Client: My target is the putative precorrin-8X methylmutase CobH from Prochlorococcus. The site mixes methionines and alanines with charged and polar side chains. How can a helical minibinder cover the greasy parts while satisfying the rest?

The target sequence: MIKDHPIFLESIRFIKSNLIENNFNYLENRVLERLVHTSGDFNIQKLLEFSEGACEKGVKSLKAGAPILTDTDMAAAAIKSMAKNTNGNLVVSAKHWFDDRDLSELTKTAYGIEKGWIELSANNSGNQSPIIVIGSSPTALVNLLEIIQNSQQIPSLIIGMPVGFIGVRQSKNKLLNTNYPRIVMNSTRGGAAMAAAAVNALLRESI

The 79-residue starting binder, my first template: SEKKEKIEKIFEELLEKVEEYYDADEIEEFSDMMQWFLENIDSFDPDEIEEFFSELSIMASIDPTEEVEELMEELRELF

Predicted structure:
């Protein structure tokens, strides 16, 4: 019999007691637990918002092979092993589409996420729309939402966890006002690791 | 390089200190981000380095011992 460390057991008991007091369903709690575990911050519970059925749609689409599009390489790196070990989903960041010759007013990340969305959603003869993972860039999130509203395709799920001071809450409010499947950290909190952990919780549950 | 070797050793020690708090999937996730950082270290600007250190600090905060704080300080001093 393997004994757990007292500190590990204490952390697990603490997390579980906070989760008992919430109205999240089974899959939502798996996401919450992973975020609290990876961040060490149980206040996540108060900030995390799910659209109706978001986790179920995410698990279903990931099991069906949906590609995962991240705003940063760091988020992509954090997801690649779980994707490989579960359903083999393609994981690619906006950096794949960076173009130094782009003269638009968009940031490189906003431009890259737009191009990634267009390319990955266009290959959809029976394939799942991408899972979108925003852990850093509020402008990438805002630009993506504007492009999607004019599109025939919607993402399988949007994870909206950009972090920072400028435009972050505005970008999250824009996402919260959509009907797209979404998981949002409704604060200035977020980050590449947090956004990746949310996807990894769903990937783990998809097998 | 000597800098990369120092950083790699610090990452190994950090993972060892925090591994009892996390499951194997979570440790693999952190290890993958650390490996990505090492492979690309010569390509980062200061904002990218600070973003990574912010994420690493969050992971390390689960064990707020002096030992972990010293490892994080050693890491920052290399930059």
């Amino acid at each position: 019999m393997i004994k757990d460390h007292p500190i590990f057991l204490e952390s697990i008991r603490f997390i579980k007691s906070n989760l008992i007091e919430n109205n999240f369903n089974y899959l939502e709690n798996r996401v919450l637990e992973r975020l609290v575990h990876t961040s060490g911050d149980f206040n996540i519970q108060k900030l995390l918002e799910f659209s109706e059925g978001a986790c179920e749609k995410g698990v279903k689409s990931l099991k069906a092979g949906a590609p995962i599009l991240t705003d940063t390489d760091m988020a992509a790196a954090a997801i690649k092993s779980m994707a490989k070990n579960t359903n083999g989903n393609l994981v690619v960041s906006a950096k794949h589409w960076f173009d130094d010759r782009d003269l638009s007013e968009l940031t490189k990340t906003a431009y890259g996420i737009e191009k990634g969305w267009i390319e990955l959603s266009a290959n959809n003869s029976g394939n799942q729309s991408p899972i979108i993972v925003i852990g850093s860039s509020p402008t990438a999130l805002v630009n993506l939402l504007e492009i999607i509203q004019n599109s025939q395709q919607i993402p399988s799920l949007i994870i909206g966890m950009p972090v920072g001071f400028i435009g972050v809450r505005q970008s999250k409010n824009k996402l919260l006002n959509t009907n797209y499947p979404r998981i949002v950290m409704n604060s200035t909190r977020g980050g590449a690791a947090m956004a990746a952990a949310a996807v990894n919780a769903l990937l783990r549950e998809s097998i | 390089s000597e800098k990369k070797e120092k950083i790699e050793k610090i990452f190994e020690e950090l993972l060892e200190k925090v591994e009892e708090y996390y499951d194997a999937d979570e440790i693999e996730e952190f290890s993958d981000m650390m490996q990505w950082f090492l492979e690309n270290i010569d390509s980062f600007d200061p904002d990218e380095i600070e973003e990574f250190f912010s994420e690493l600090s969050i992971m390390a905060s689960i064990d707020p011992t002096e030992e972990v704080e010293e490892l994080m300080e050693e890491l920052r001093e290399l930059f």

Consultant: That takes a balance of shape and charge. Everything I say about binding comes from computed structures and computed outcomes, not measurements.

Client: Is D32T+W36M a neutral change for binding?

Consultant: No, it's predicted to be detrimental. In the binder's second helix, Asp32 hydrogen-bonds to the target's Ser81, whereas threonine rests against target Ala77. Met36 covers the same target residues as Trp36, namely Asp73, Met74 and Ala77, but a flexible chain may cover them less well than a broad ring.

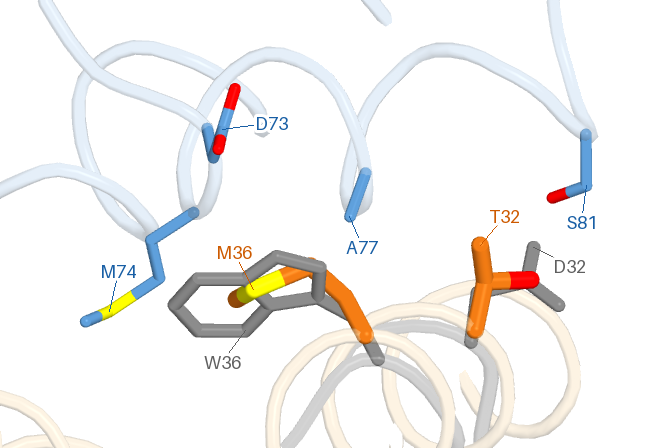
W36M and D32T near target Asp73, Met74, Ala77 and Ser81, with old side chains gray, new ones orange and target residues blue. The close-ups each come from a single predicted structure, whose polar contacts are dashed; the text follows the consensus of the predictions, so the two can differ.

Client: Evaluate E26D+E55K: better, worse or equivalent?

Consultant: A far worse binder, by prediction, with no reliable placement. The template's Glu26, in the second helix, hydrogen-bonds to target His37. Its Glu55, in the third, accepts hydrogen bonds from the backbone of target Ala192 and Ala193. Aspartate may fall short, and lysine cannot accept those bonds.

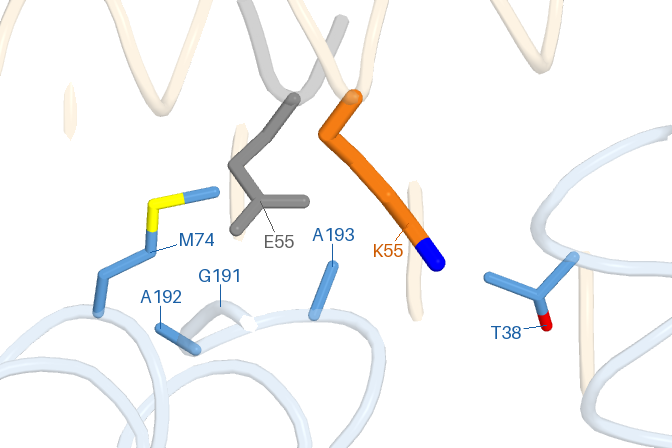
E55K with target Thr38, Met74, Gly191, Ala192 and Ala193.

Client: How does F30Q+E51F change binding?

Consultant: It sharply erodes predicted binding, leaving the docking uncertain. Binder Glu51, in the third helix, lies against target Met74 and hydrogen-bonds to Ser136, a bond phenylalanine cannot make. Binder Phe30 has no steady target contact, though a polar replacement might unsettle the fold.

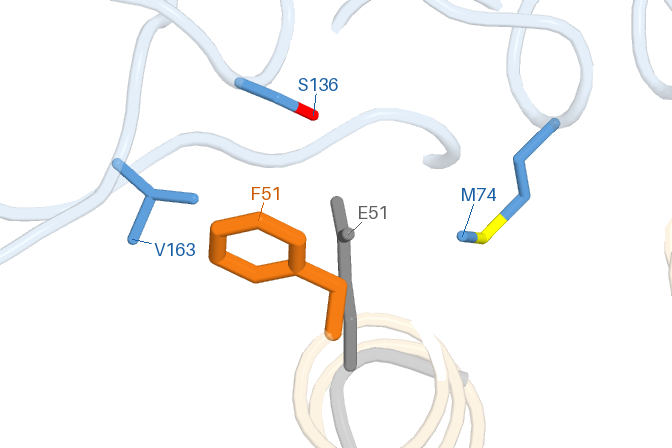
E51F with target Met74, Ser136 and Val163.

Client: So if I introduce Y22H+W36F, does binding go down?

Consultant: Yes, it's expected to drop. His22, in the binder's loop after the first helix, still meets target His37. Phe36 keeps tryptophan's partners, while binder Glu51 loses touch with target Met74. Smaller rings may fit less snugly, but I can't separate their effects.

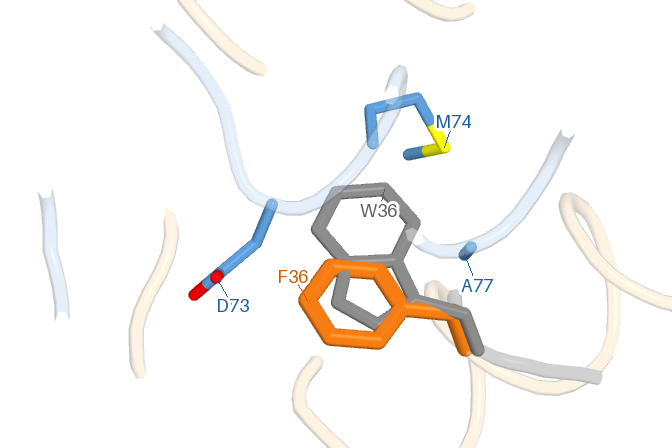
W36F with target Asp73, Met74 and Ala77.

Client: Is the F30L+D32S variant a stronger binder?

Consultant: No, it's modelled as weaker. Binder Leu30, like phenylalanine, makes no lasting target contact. Ser32 trades aspartate's hydrogen bond with target Ser81 for one to the backbone of Ala77. These contacts don't clearly explain the loss.

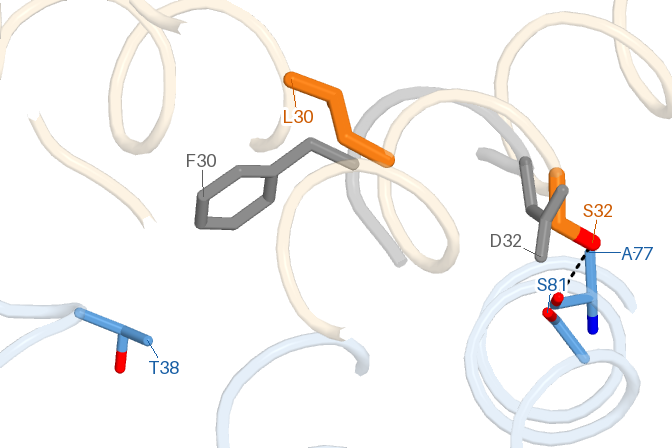
D32S and F30L with target Thr38, Ala77 and Ser81.

Client: Describe the binding consequence of D32S+E55V.

Consultant: Decline, as computed. Binder Ser32 now just leans on target Ala77, and Trp36 loses that contact. Val55 only grazes target Met74 and Ala193 and forfeits glutamate's bonds to the target backbone. Binder Glu51 picks up a bond to target Ala192, apparently without making up the difference.

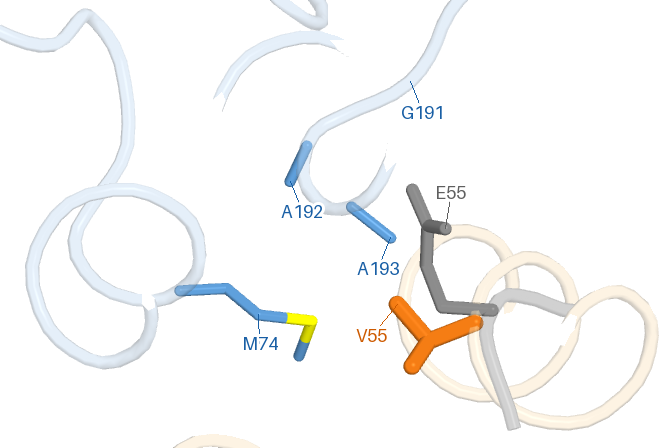
E55V with target Met74, Gly191, Ala192 and Ala193.

Client: Is D32A+W36F neutral?

Consultant: No, the prediction is unfavorable. Binder Ala32 gives up the bond to target Ser81 and scarcely reaches Ala77. Phe36 retains the old contacts, while target Met74 gains binder Phe44 and loses Glu51. Every design replacing Trp36 so far falls behind, suggesting its large ring matters, though each carries another mutation.

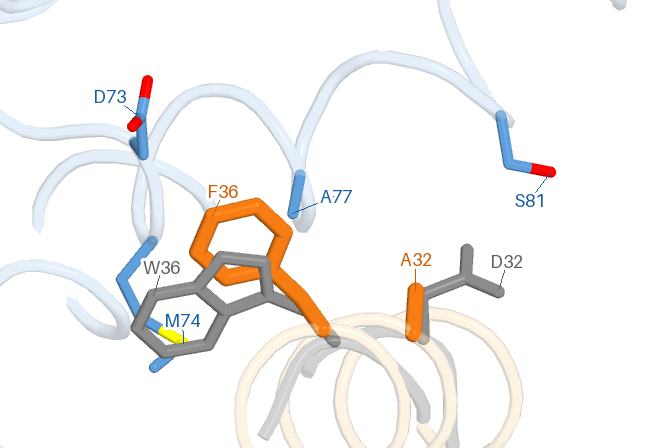
W36F and D32A with target Asp73, Met74, Ala77 and Ser81.

Client: How would you rate D23R+M33I?

Consultant: A better binder in the predictions, so it becomes the template. The binder's loop residue Asp23 forms a salt bridge with target Arg204. Arg23 instead pairs with target Asp4 and lies against Phe8 and Arg204, despite the latter's like charge. Binder Ile33 keeps methionine's contacts with target Met74 and Ala78 but loses Ala193. Arginine's wider reach may help, though either mutation could be responsible.

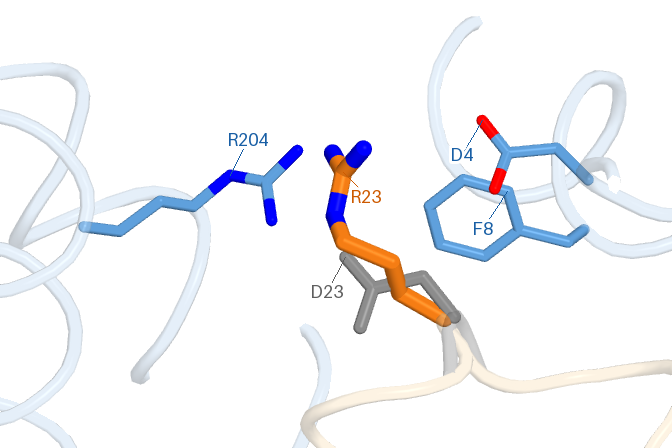
D23R with target Asp4, Phe8 and Arg204.

Client: Briefly, what does Y22F+F52L do?

Consultant: It erodes modelled binding. Binder Phe22 keeps target His37 and adds Thr38, which binder Phe30 now touches too. Leu52, in the third helix, settles against target Met74, which Phe52 merely brushes. The added contacts don't account for the decline.

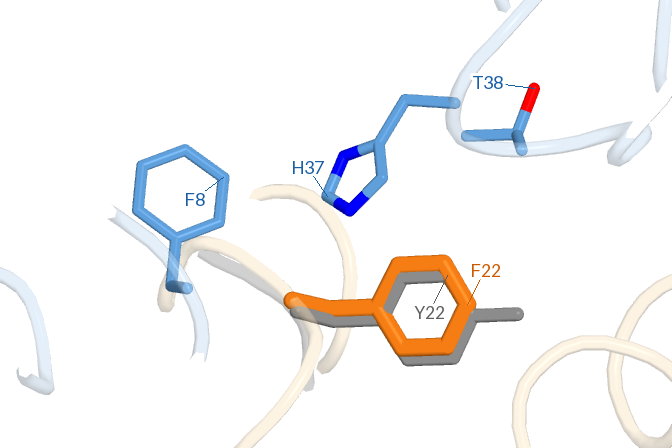
Y22F with target Phe8, His37 and Thr38.

Client: If I introduce Y22L+E26K, does binding fall?

Consultant: Yes, steeply in the prediction, and no trustworthy complex emerges. The template's Tyr22 and Glu26 both engage target His37, and Glu26 also touches Thr38. Leucine removes the ring, while lysine brings positive charge toward target Arg34. Either could disrupt this patch.

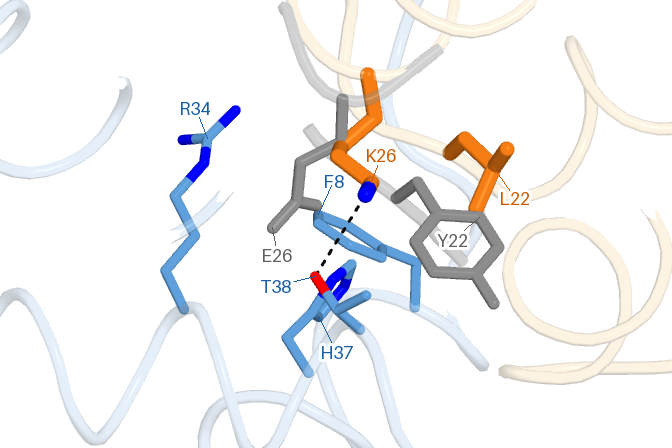
E26K and Y22L with target Phe8, Arg34, His37 and Thr38.

Client: Does D32G+F37V bind more strongly?

Consultant: Yes, it's predicted to be stronger, and it becomes the template. Binder Gly32 loses the bond to target Ser81 and hardly touches Ala77, so that bond is evidently dispensable here. Binder position 37 has no steady target contact before or after. Binder Glu29 gains target Ala197, Glu51 bonds to the backbone of target Ala192, and Glu28 loses its packing against target Ser81. The helix may be settling differently, through either mutation.

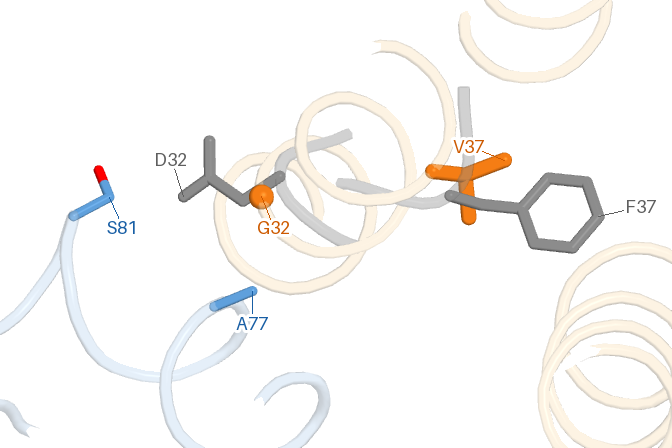
D32G and F37V with target Ala77 and Ser81.

Client: A verdict on E20S+Y22G?

Consultant: Collapse, in the predictions, with no dependable binding mode. The template's Glu20, in the first helix, lies against target His5 and Ile7 and shares a backbone hydrogen bond with Phe8. Serine offers less surface, and glycine removes the ring touching target His37 and may loosen the loop.

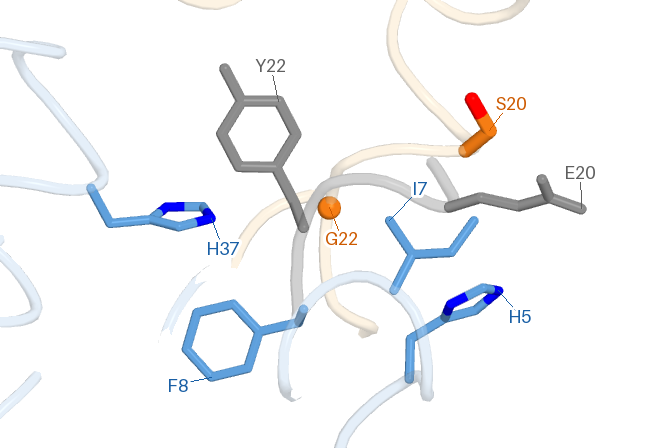
Y22G and E20S with target His5, Ile7, Phe8 and His37.

Client: Is E29M+I62M a neutral change?

Consultant: Yes, about neutral as computed, so the template stays. Met29, in the binder's second helix, loses glutamate's salt bridge to target Arg34 and hydrogen bond to Asn200, but still covers Ala78 and Ala197. Binder Met62 reaches target His37, where isoleucine has no steady contact. Nonpolar packing may offset the lost bonds.

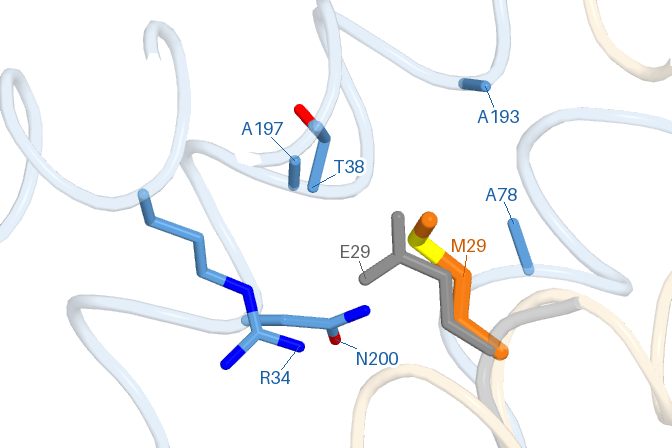
E29M with target Arg34, Thr38, Ala78, Ala193, Ala197 and Asn200.

Client: Evaluate M59V+D63H against the template.

Consultant: Equivalent in predicted binding, and not carried forward. These binder positions, in the third helix and the following loop, make no consistent target contact before or after, which probably explains it.

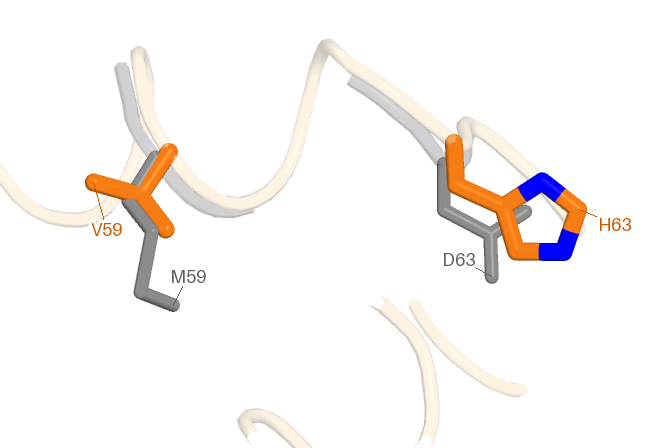
M59V and D63H, with no target residue close enough to draw.

Client: How does E29D+E48D affect binding?

Consultant: It greatly erodes expected binding. Binder Asp29 keeps the bonds to target Arg34 and Asn200 but no longer covers Ala78 and Ala197. Binder position 48 only skims target Met74 either way. Together with the methionine design, this suggests that reach and packing at position 29 matter more than charge, though neither mutation appears alone.

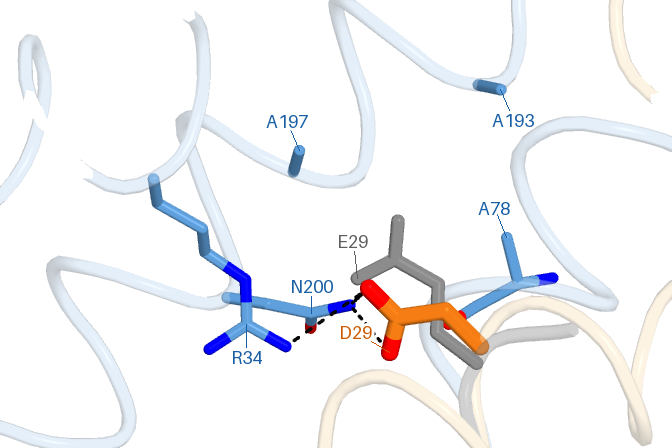
E29D with target Arg34, Ala78, Ala193, Ala197 and Asn200.

Client: And with E19I+R23E, does binding go down?

Consultant: Yes, predicted binding drops heavily. Binder Ile19 loses glutamate's faint touch on target His5. Glu23 keeps target Phe8 and forms a salt bridge with Arg204, but puts negative charge beside Asp4, arginine's former partner. That repulsion plausibly outweighs the new pairing and the extra bonds that binder Glu29 and Glu55 make to the target backbone.

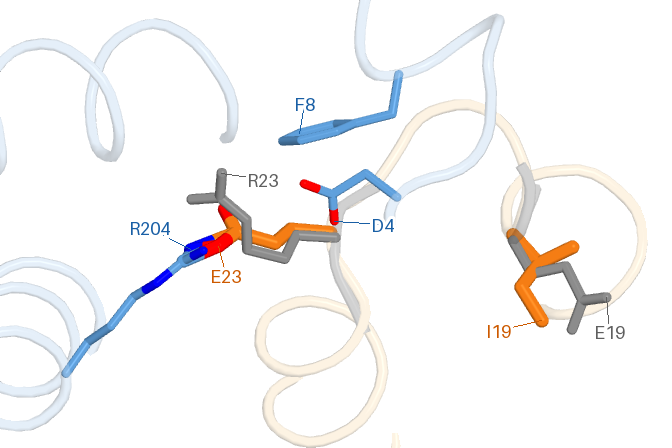
R23E and E19I with target Asp4, Phe8 and Arg204.

Client: Which design is best overall?

Consultant: The one carrying D23R+M33I and D32G+F37V. Its predicted binding is far better than the starting binder's, and its modelled interface is confident.

Its sequence: SEKKEKIEKIFEELLEKVEEYYRADEIEEFSGIMQWVLENIDSFDPDEIEEFFSELSIMASIDPTEEVEELMEELRELF

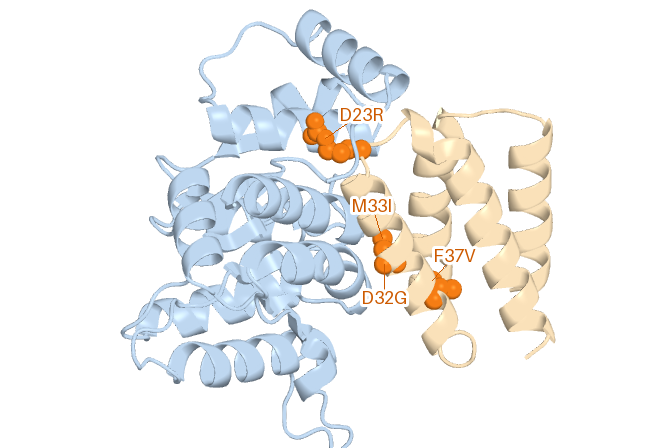
The whole final complex, with the target pale blue, the binder pale orange and side chains that differ from the start as orange spheres.

Client: What does this target want from a binder?

Consultant: The predictions favor covering the target's Met74, Ala77 and Ala78 patch with binder Trp36 and Ile33, beside a long side chain at position 29, glutamate or methionine, that reaches target Ala197. They favor binder Tyr22 and Glu26 against target His37, Arg23 beside target Asp4, and Glu20 along target His5 and Ile7. Binder Glu51 and Glu55 suit the region around target Ala192 and Ala193, while Asp25 pairs with target Arg34 and Arg204. Glycine at binder position 32 is favored in combination with Val37.

They argue against shortening binder positions 26 or 29, shrinking Trp36, replacing Tyr22, putting lysine at 26 or 55 or phenylalanine at 51, and returning an acid to 23. Because the mutations come in pairs, each single-position preference remains an inference.